# Mutating an antibody Fv against the repressor RstR

An aspartate on a helix of RstR, the transcriptional repressor of the cryptic phage CTXphi, sits where two heavy-chain loops of this antibody Fv meet. Around it lie nonpolar side chains, a short loop and outlying lysines. All structures and binding outcomes here are computed predictions, and none comes from an experiment.

Target: MKIKERLANQRKAINKTQAQMADEIGISLTSYKKYESGEGLPTMENLVKIADALEISIDELCGRWATDENQELMLRLKKIQQLDEEEQKAISMVLESMLIRHSTKSILNHGA

Starting Fv: VH: QVQLQESGPGLVKPSETLSLTCTVSGFSVSSSHLHWVRQAPGKGLEWLGVIYKKGNTEYNTPFTSRLTISVDTSKNQFSLKLSSVTAADTAVYYCARSSLMAFDHWGQGTLVTVSS VL: EIVLTQSPDFQSVTPKEKVTITCRASQSVDSFLHWYQQKPDQSPKLLIKHASTLESGIPSRFSGSGSGTDFTLTINSLEAEDAATYYCQQGFSLPWTFGQGTKLEIK

Modelled complex:
């Protein structure tokens, strides 16, 4: 599925108009319409703003997530919410550290 | 409650820089898209440019080389600088806030005359 | 850039009458056409946003209609306080542009 279709689908899923999206991310309406029509691609800066407005990750917006793995992790996160505050904080820190470690390994092949 | 108020010199000499400040109250400059619009005496309204809440700017084509819009979040102000002014730049200058592409609040306007 | 042409430029009107002002865009602006009222020595005031939505605090005698290129502002039963210059503005495409204005006077 192309980025233009993902943009439109994600926007409609949260009941926002194209004008609301453009207004929230701070670009012209015409520029935003070009992203959804495929006449233009967002810059990385604008893609981040779009992902933030949609409340999803860049990977999810671009279709780079594993759907079954995502569901399993979300179920585990729901169970983690039943733990006490100390347990939740500890698990969140471990999860975040492992995700950063994974991403850093991918990036360090280019710049470190 | 929401208010915008323009301030600055009413007289500017040709070739100099016109500098105006809009003081905002009732909302933060960092939460809104903020514009400058002008109106030459007895004439219509002309959009000059915008500073979006994220800090990026867009300028009307005739002004891209002369116009700078900037924000000062600590003072809750945004400003206009228009360089190399001529008599054609004589106008009432308005600051305005937009939401969903419409101007929902305007300052009172300030007359700037370009004269030697 | 999108040119907005208003009609008429000027109109002298009797109180209680219906007034119609038109705005024609040189290309489609969808519904991103807004109407403003400007009284002498005052700043513009938003009346109608997105072609037909009445701004909060504006009397119901004002209404807007249209989409695409042809838009209308209607004042049902004109009052003396409605003497002003009216502008349309498009927010569809940068640069944002205004119509040339329509001045209404009371007979």
């Amino acid at each position: 599925m192309k980025i233009k279709e993902r943009l439109a689908n994600q926007r409609k899923a949260i009941n926002k108009t194209q004008a609301q999206m453009a207004d929230e991310i701070g670009i012209s309406l015409t520029s935003y319409k070009k992203y959804e029509s495929g006449e233009g691609l967002p810059t990385m800066e604008n893609l981040v703003k779009i992902a933030d407005a949609l409340e999803i990750s860049i990977d999810e917006l671009c279709g780079r997530w594993a759907t079954d793995e995502n569901q399993e992790l979300m179920l585990r996160l729901k169970k983690i919410q039943q733990l006490d505050e100390e347990e939740q904080k500890a698990i969140s820190m471990v999860l975040e550290s492992m995700l950063i470690r994974h991403s850093t390994k991918s990036i360090l092949n280019h710049g470190a | 409650q929401v208010q915008l108020q323009e301030s600055g010199p009413g007289l500017v000499k040709p070739s100099e820089t016109l500098s105006l400040t809009c003081t905002v109250s009732g909302f933060s400059v960092s939460s809104s898209h903020l514009h400058w619009v002008r109106q030459a005496p007895g004439k219509g309204l002309e959009w000059l440019g915008v500073i979006y809440k994220k800090g990026n700017t867009e300028y009307n084509t005739p002004f891209t080389s002369r116009l700078t819009i900037s924000v000062d979040t600590s003072k809750n102000q945004f400003s206009l600088k228009l360089s190399s002014v001529t008599a054609a730049d004589t106008a009432v200058y308005y600051c305005a806030r937009s939401s969903l592409m419409a101007f929902d609040h305007w300052g009172q306007g300030t007359l700037v005359t370009v004269s030697s | 850039e999108i040119v907005l042409t208003q009609s008429p430029d000027f109109q002298s009107v009797t109180p209680k009458e219906k007034v119609t002002i038109t705005c024609r865009a040189s290309q489609s602006v969808d519904s991103f056409l807004h109407w403003y009222q400007q009284k002498p020595d005052q700043s513009p005031k938003l009346l109608i946003k997105h072609a037909s939505t009445l701004e909060s605090g504006i009397p119901s005698r004002f209404s807007g209609s249209g989409s695409g290129t042809d838009f209308t502002l209607t004042i049902n039963s004109l009052e003396a306080e409605d003497a002003a210059t009216y502008y349309c503005q498009q927010g569809f495409s940068l640069p944002w542009t205004f119509g040339q204005g329509t001045k209404l006077e009371i007979k």

Binder residues are marked VH or VL and are numbered sequentially along each chain, without an antibody numbering scheme. Each variant is built on and compared with the current lead, initially the starting Fv.

1. VL leucine 94, which rests against target Ser28, is mutated to glutamate. Predicted affinity is far lower, and the mutation is dropped. No reliable binding geometry emerges, but a charge may be costly where a nonpolar side chain covered the target's loop.

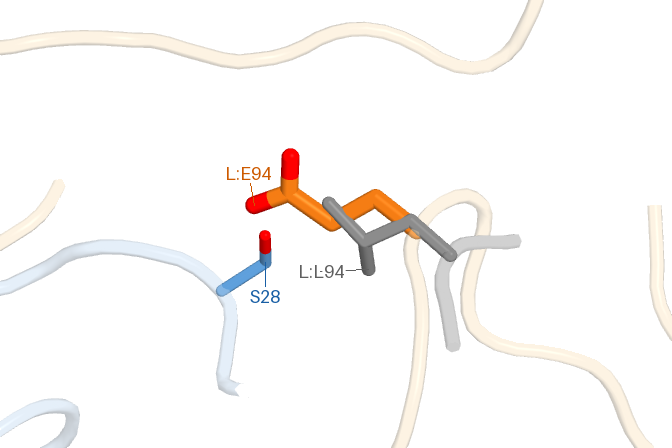
VL leucine 94 to glutamate beside target Ser28, with the old side chain gray, the new one orange and the target blue. Dashes in these pictures mark polar contacts in a single prediction; the text follows the consensus of the predictions, so the two can differ.

2. This variant changes VH tyrosine 52 to histidine and VH leucine 100 to isoleucine. The tyrosine lies on target Gly26 and Ile27, while the leucine touches target Ala19, Gln20 and Asp23 and hydrogen-bonds to Asp23 through its backbone. Predicted affinity decreases sharply, so the lead stays. The complex cannot be modelled with confidence, and either the smaller ring or the earlier branching could spoil the fit.

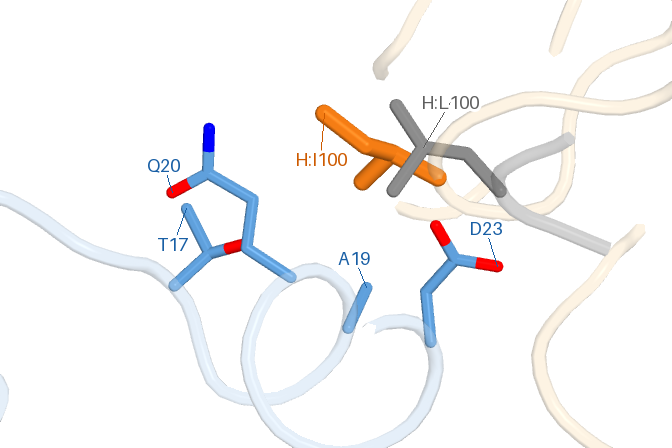
VH leucine 100 to isoleucine, with target Thr17, Ala19, Gln20 and Asp23.

3. VH methionine 101 to asparagine replaces a side chain nestled among target Ala19, Ala22, Asp23 and Leu29. Predicted affinity is much lower, and methionine is retained. The variant's placement is uncertain, but a short polar amide probably fills this largely nonpolar patch poorly.

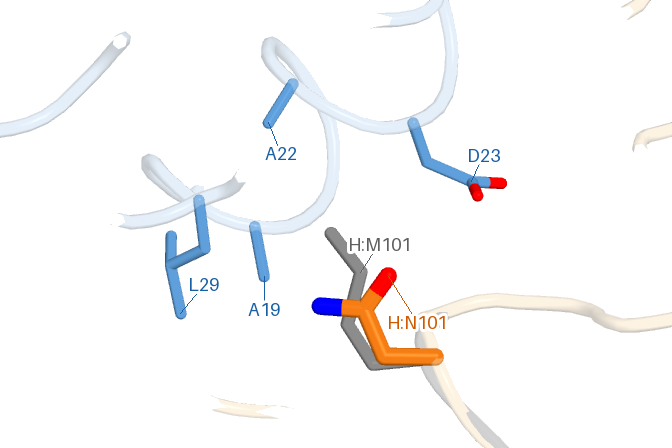
VH methionine 101 to asparagine, overlaid on the lead's pose with target Ala19, Ala22, Asp23 and Leu29.

4. VH tyrosine 52 to arginine is paired with VH leucine 100 to tyrosine, altering the residues that cover target Gly26 and Ile27 and the helix around Asp23. A large decrease in predicted affinity rules out the pair. Without a dependable structure, the loss cannot be traced to either mutation.

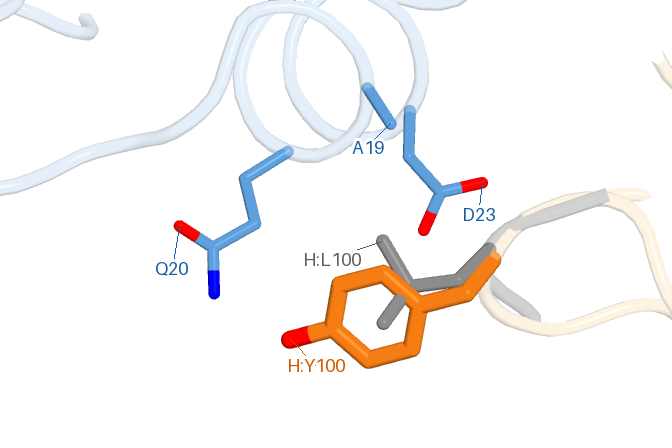
VH leucine 100 to tyrosine, superimposed on the lead's pose with target Ala19, Gln20 and Asp23.

5. VH lysine 54, which lies against target Lys49, changes to arginine, and VH leucine 100, on the Asp23 helix, to alanine. Predicted affinity is far lower, and neither is kept. The new contacts are unresolved. Arginine preserves the charge while alanine removes most of a packing side chain, making alanine the likelier, though unproven, cause.

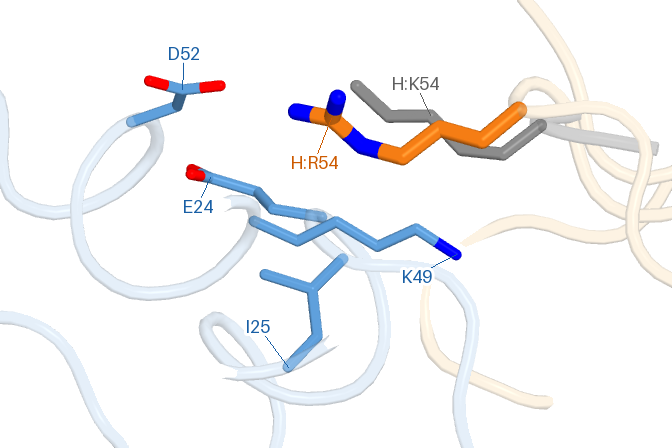
VH lysine 54 to arginine, with target Glu24, Ile25, Lys49 and Asp52.

6. VH histidine 33 to tyrosine comes with VH leucine 100 to isoleucine. Both original residues contact target Asp23, the histidine hydrogen-bonding to its side chain and backbone. Predicted affinity decreases steeply, leaving the lead unchanged. No trustworthy pose results; crowding near Asp23 is plausible, but either mutation could be responsible.

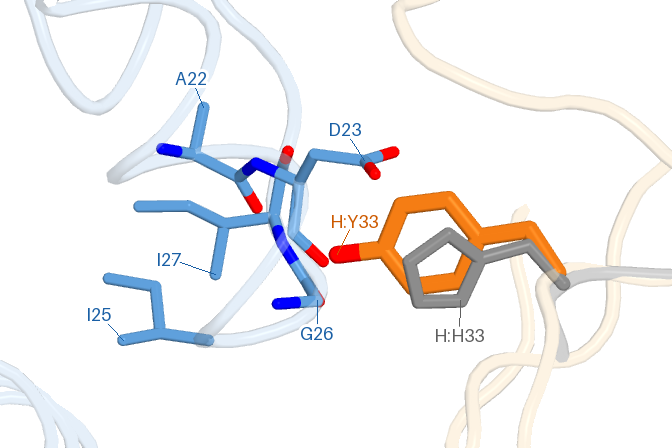
VH histidine 33 to tyrosine, placed on the lead's pose near target Ala22, Asp23 and Gly26.

7. VH serine 99, which only grazes target Asp23, is mutated to arginine. Predicted affinity is about the same, and serine stays. The arginine also just brushes Asp23, showing that a nearby opposite charge does not guarantee a salt bridge.

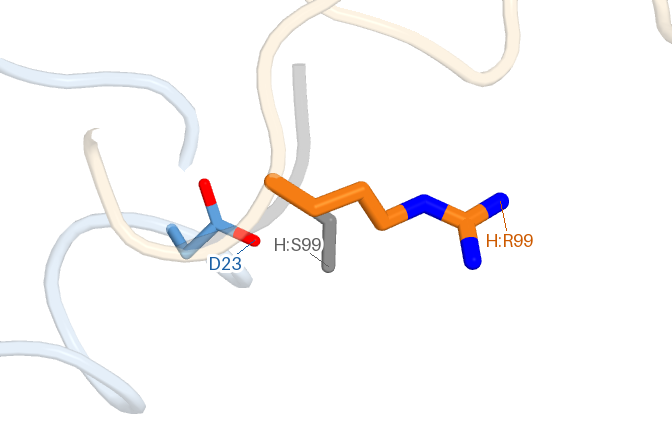
VH serine 99 to arginine, with target Asp23.

8. VH histidine 33, hydrogen-bonded to target Asp23, changes to asparagine, and VL phenylalanine 32, against target Ala19 and Leu29, to valine. Predicted affinity increases, and this becomes the current lead. VH Asn33 keeps the bond to the Asp23 side chain, while VL Val32 hardly reaches Leu29. VL Phe92 trades its backbone hydrogen bond to target Thr30 for packing, and VH Lys53 loses its packing against target Glu24. A compact amide may suit the aspartate, but this variant does not separate the mutations.

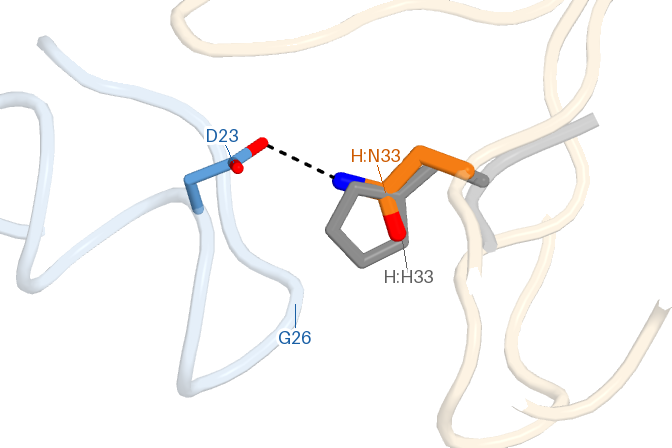
VH histidine 33 to asparagine, with target Asp23 and Gly26.

9. The mutations are VH lysine 54 to leucine, VL aspartate 30 to serine and VL leucine 94 to threonine. The old residues respectively touch target Lys49, form a salt bridge with target Lys33 and cover target Ser28. Predicted affinity is much lower, and the set is discarded. The binding mode is unclear, though serine cannot form the salt bridge and threonine offers less nonpolar surface.

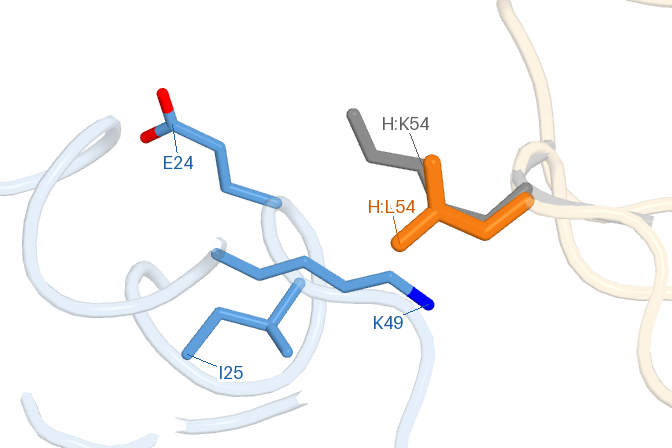
VH lysine 54 to leucine, overlaid on the lead's pose with target Glu24, Ile25 and Lys49.

10. VH lysine 54, next to target Lys49, is mutated to phenylalanine. Predicted affinity is higher, and the mutation is carried forward. The ring contacts target Ile25 as well as Lys49, probably adding nonpolar packing while relieving repulsion between lysines. VH Lys53 gains a hydrogen bond to the target Glu24 backbone, VH Met101 shifts from target Ala22 and Asp23 toward Leu29, and VL Phe92 loses its packing on target Thr30.

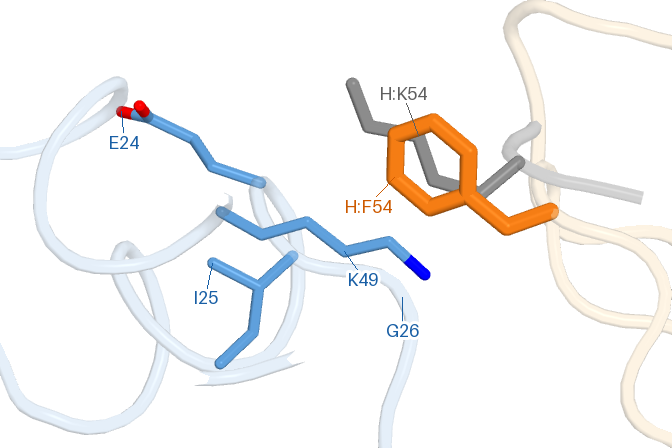
VH lysine 54 to phenylalanine, with target Glu24, Ile25, Gly26 and Lys49.

11. VH phenylalanine 54, on target Ile25 and Lys49, changes to tyrosine, and VL glycine 91, in faint contact with target Leu29, to serine. Predicted affinity decreases greatly, so the lead stands. Both new residues keep the old contacts, yet VH Leu100 loses its backbone bond to target Asp23, and VH Met101 moves from target Ala19 and Leu29 to Ala22 and Asp23. The added bulk of either mutation may displace that VH loop indirectly.

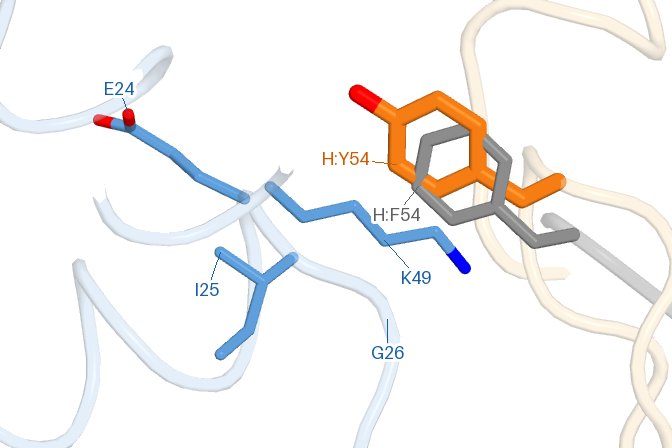
VH phenylalanine 54 to tyrosine, with target Glu24, Ile25, Gly26 and Lys49.

12. This variant combines VH lysine 53 to arginine, VH leucine 100 to tyrosine and VL phenylalanine 92 to aspartate. The original residues contact target Glu24, the Ala19 to Asp23 stretch and Lys33, respectively. Predicted affinity is lower, and none is adopted. VL Asp92 gains a salt bridge to Lys33 and backbone hydrogen bonding with target Thr30, but VH Arg53 loses the bond to Glu24 and VH Tyr100 loses Ala19. The polar gains apparently fail to offset the losses.

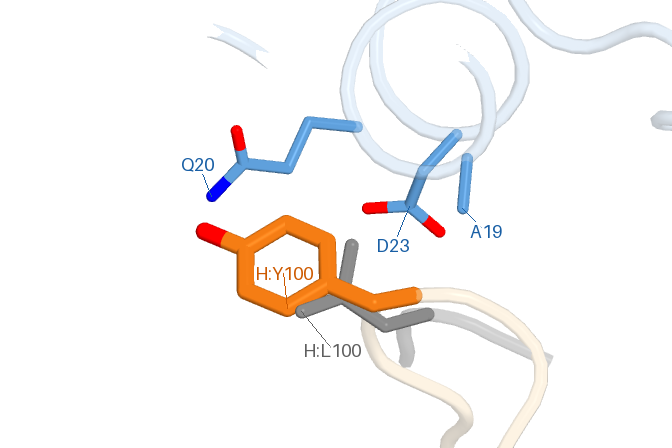
VH leucine 100 to tyrosine, with target Ala19, Gln20 and Asp23.

13. In VL, aspartate 30 changes to glutamate, phenylalanine 92 to tyrosine and serine 93 to aspartate. Beforehand, the first forms a salt bridge with target Lys33, the second leans on that lysine and the third skims target Thr30. Predicted affinity increases, giving a new lead. VL Glu30 keeps the bridge, VL Tyr92 spans Thr30 and Lys33, and VL Asp93 packs against and hydrogen-bonds to Thr30, although VH Lys53 loses its bond to target Glu24. Fuller engagement of Thr30 may explain the shared gain.

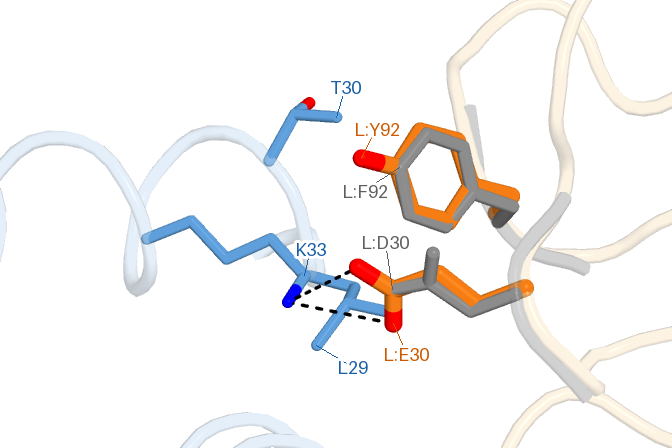
VL phenylalanine 92 to tyrosine and VL aspartate 30 to glutamate, with target Leu29, Thr30 and Lys33.

14. VL serine 31, which has no consistent target contact, is mutated to asparagine. Predicted affinity is essentially unchanged, and the lead keeps serine. The asparagine finds no lasting partner either, which likely explains the indifference.

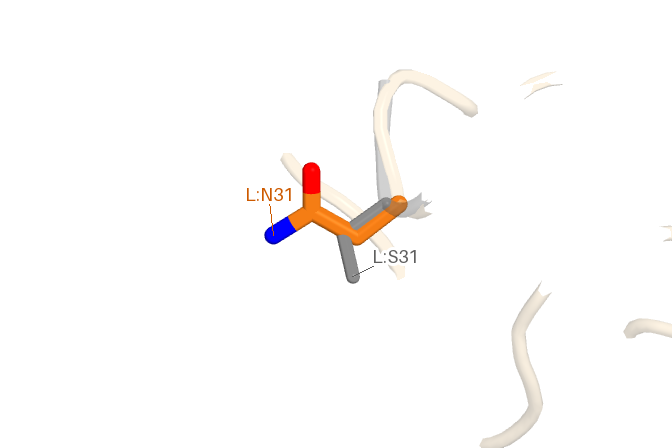
VL serine 31 to asparagine, with no target residue near enough to draw.

15. VL valine 32, at the edge of target Leu29, is mutated back to phenylalanine. Predicted affinity is higher, and this variant takes the lead. The ring again covers target Ala19 and Leu29, probably filling space that valine leaves open. VH Lys53 regains its backbone partner at target Glu24 while losing one at Asp23, and VH Leu100 stops packing against Asp23. The result suggests that VH Asn33 drives the gain in variant 8, although the surrounding sequence now differs.

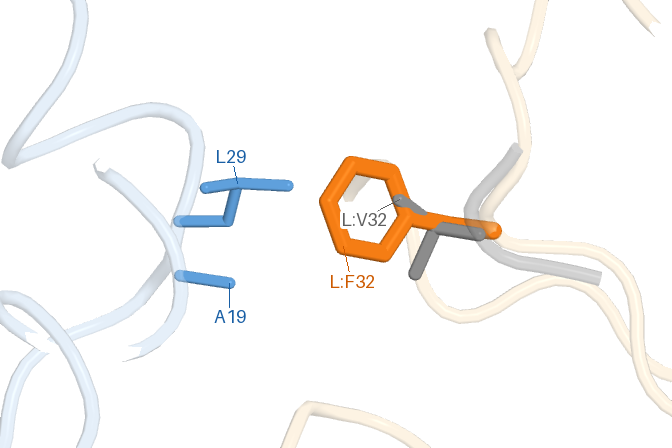
VL valine 32 to phenylalanine, with target Ala19 and Leu29.

Variant 15 is the best design overall, with a confidently modelled interface and far higher predicted affinity than the start. It carries VH Asn33 and Phe54 with VL Glu30, Tyr92 and Asp93.

Final Fv: VH: QVQLQESGPGLVKPSETLSLTCTVSGFSVSSSNLHWVRQAPGKGLEWLGVIYKFGNTEYNTPFTSRLTISVDTSKNQFSLKLSSVTAADTAVYYCARSSLMAFDHWGQGTLVTVSS VL: EIVLTQSPDFQSVTPKEKVTITCRASQSVESFLHWYQQKPDQSPKLLIKHASTLESGIPSRFSGSGSGTDFTLTINSLEAEDAATYYCQQGYDLPWTFGQGTKLEIK

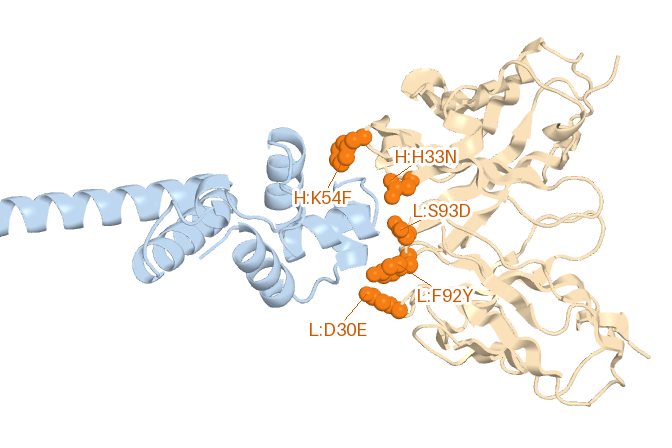
The final complex, with the target pale blue, the binder pale orange and side chains that differ from the start as orange spheres.

Against RstR, the predictions favor hydrogen bonds to target Asp23 from a compact amide at VH 33 and the backbone of VH Leu100. They favor nonpolar cover for the target's Ala19 and Leu29 patch from VH Leu100, VH Met101 and VL Phe32, and phenylalanine at VH 54 against target Ile25 and Lys49. VH Tyr52 and VL Leu94 hold the target's short loop, while acidic VL Glu30 and Asp93 and aromatic VL Tyr92 engage target Lys33 and Thr30.

The clearest things to avoid are glutamate at VL 94, asparagine at VH 101 and shrinking VL 32 to valine. Replacing VH Tyr52 or Leu100 is also disfavored, as is pairing VH Tyr54 with VL Ser91, though that evidence comes only from combined mutations.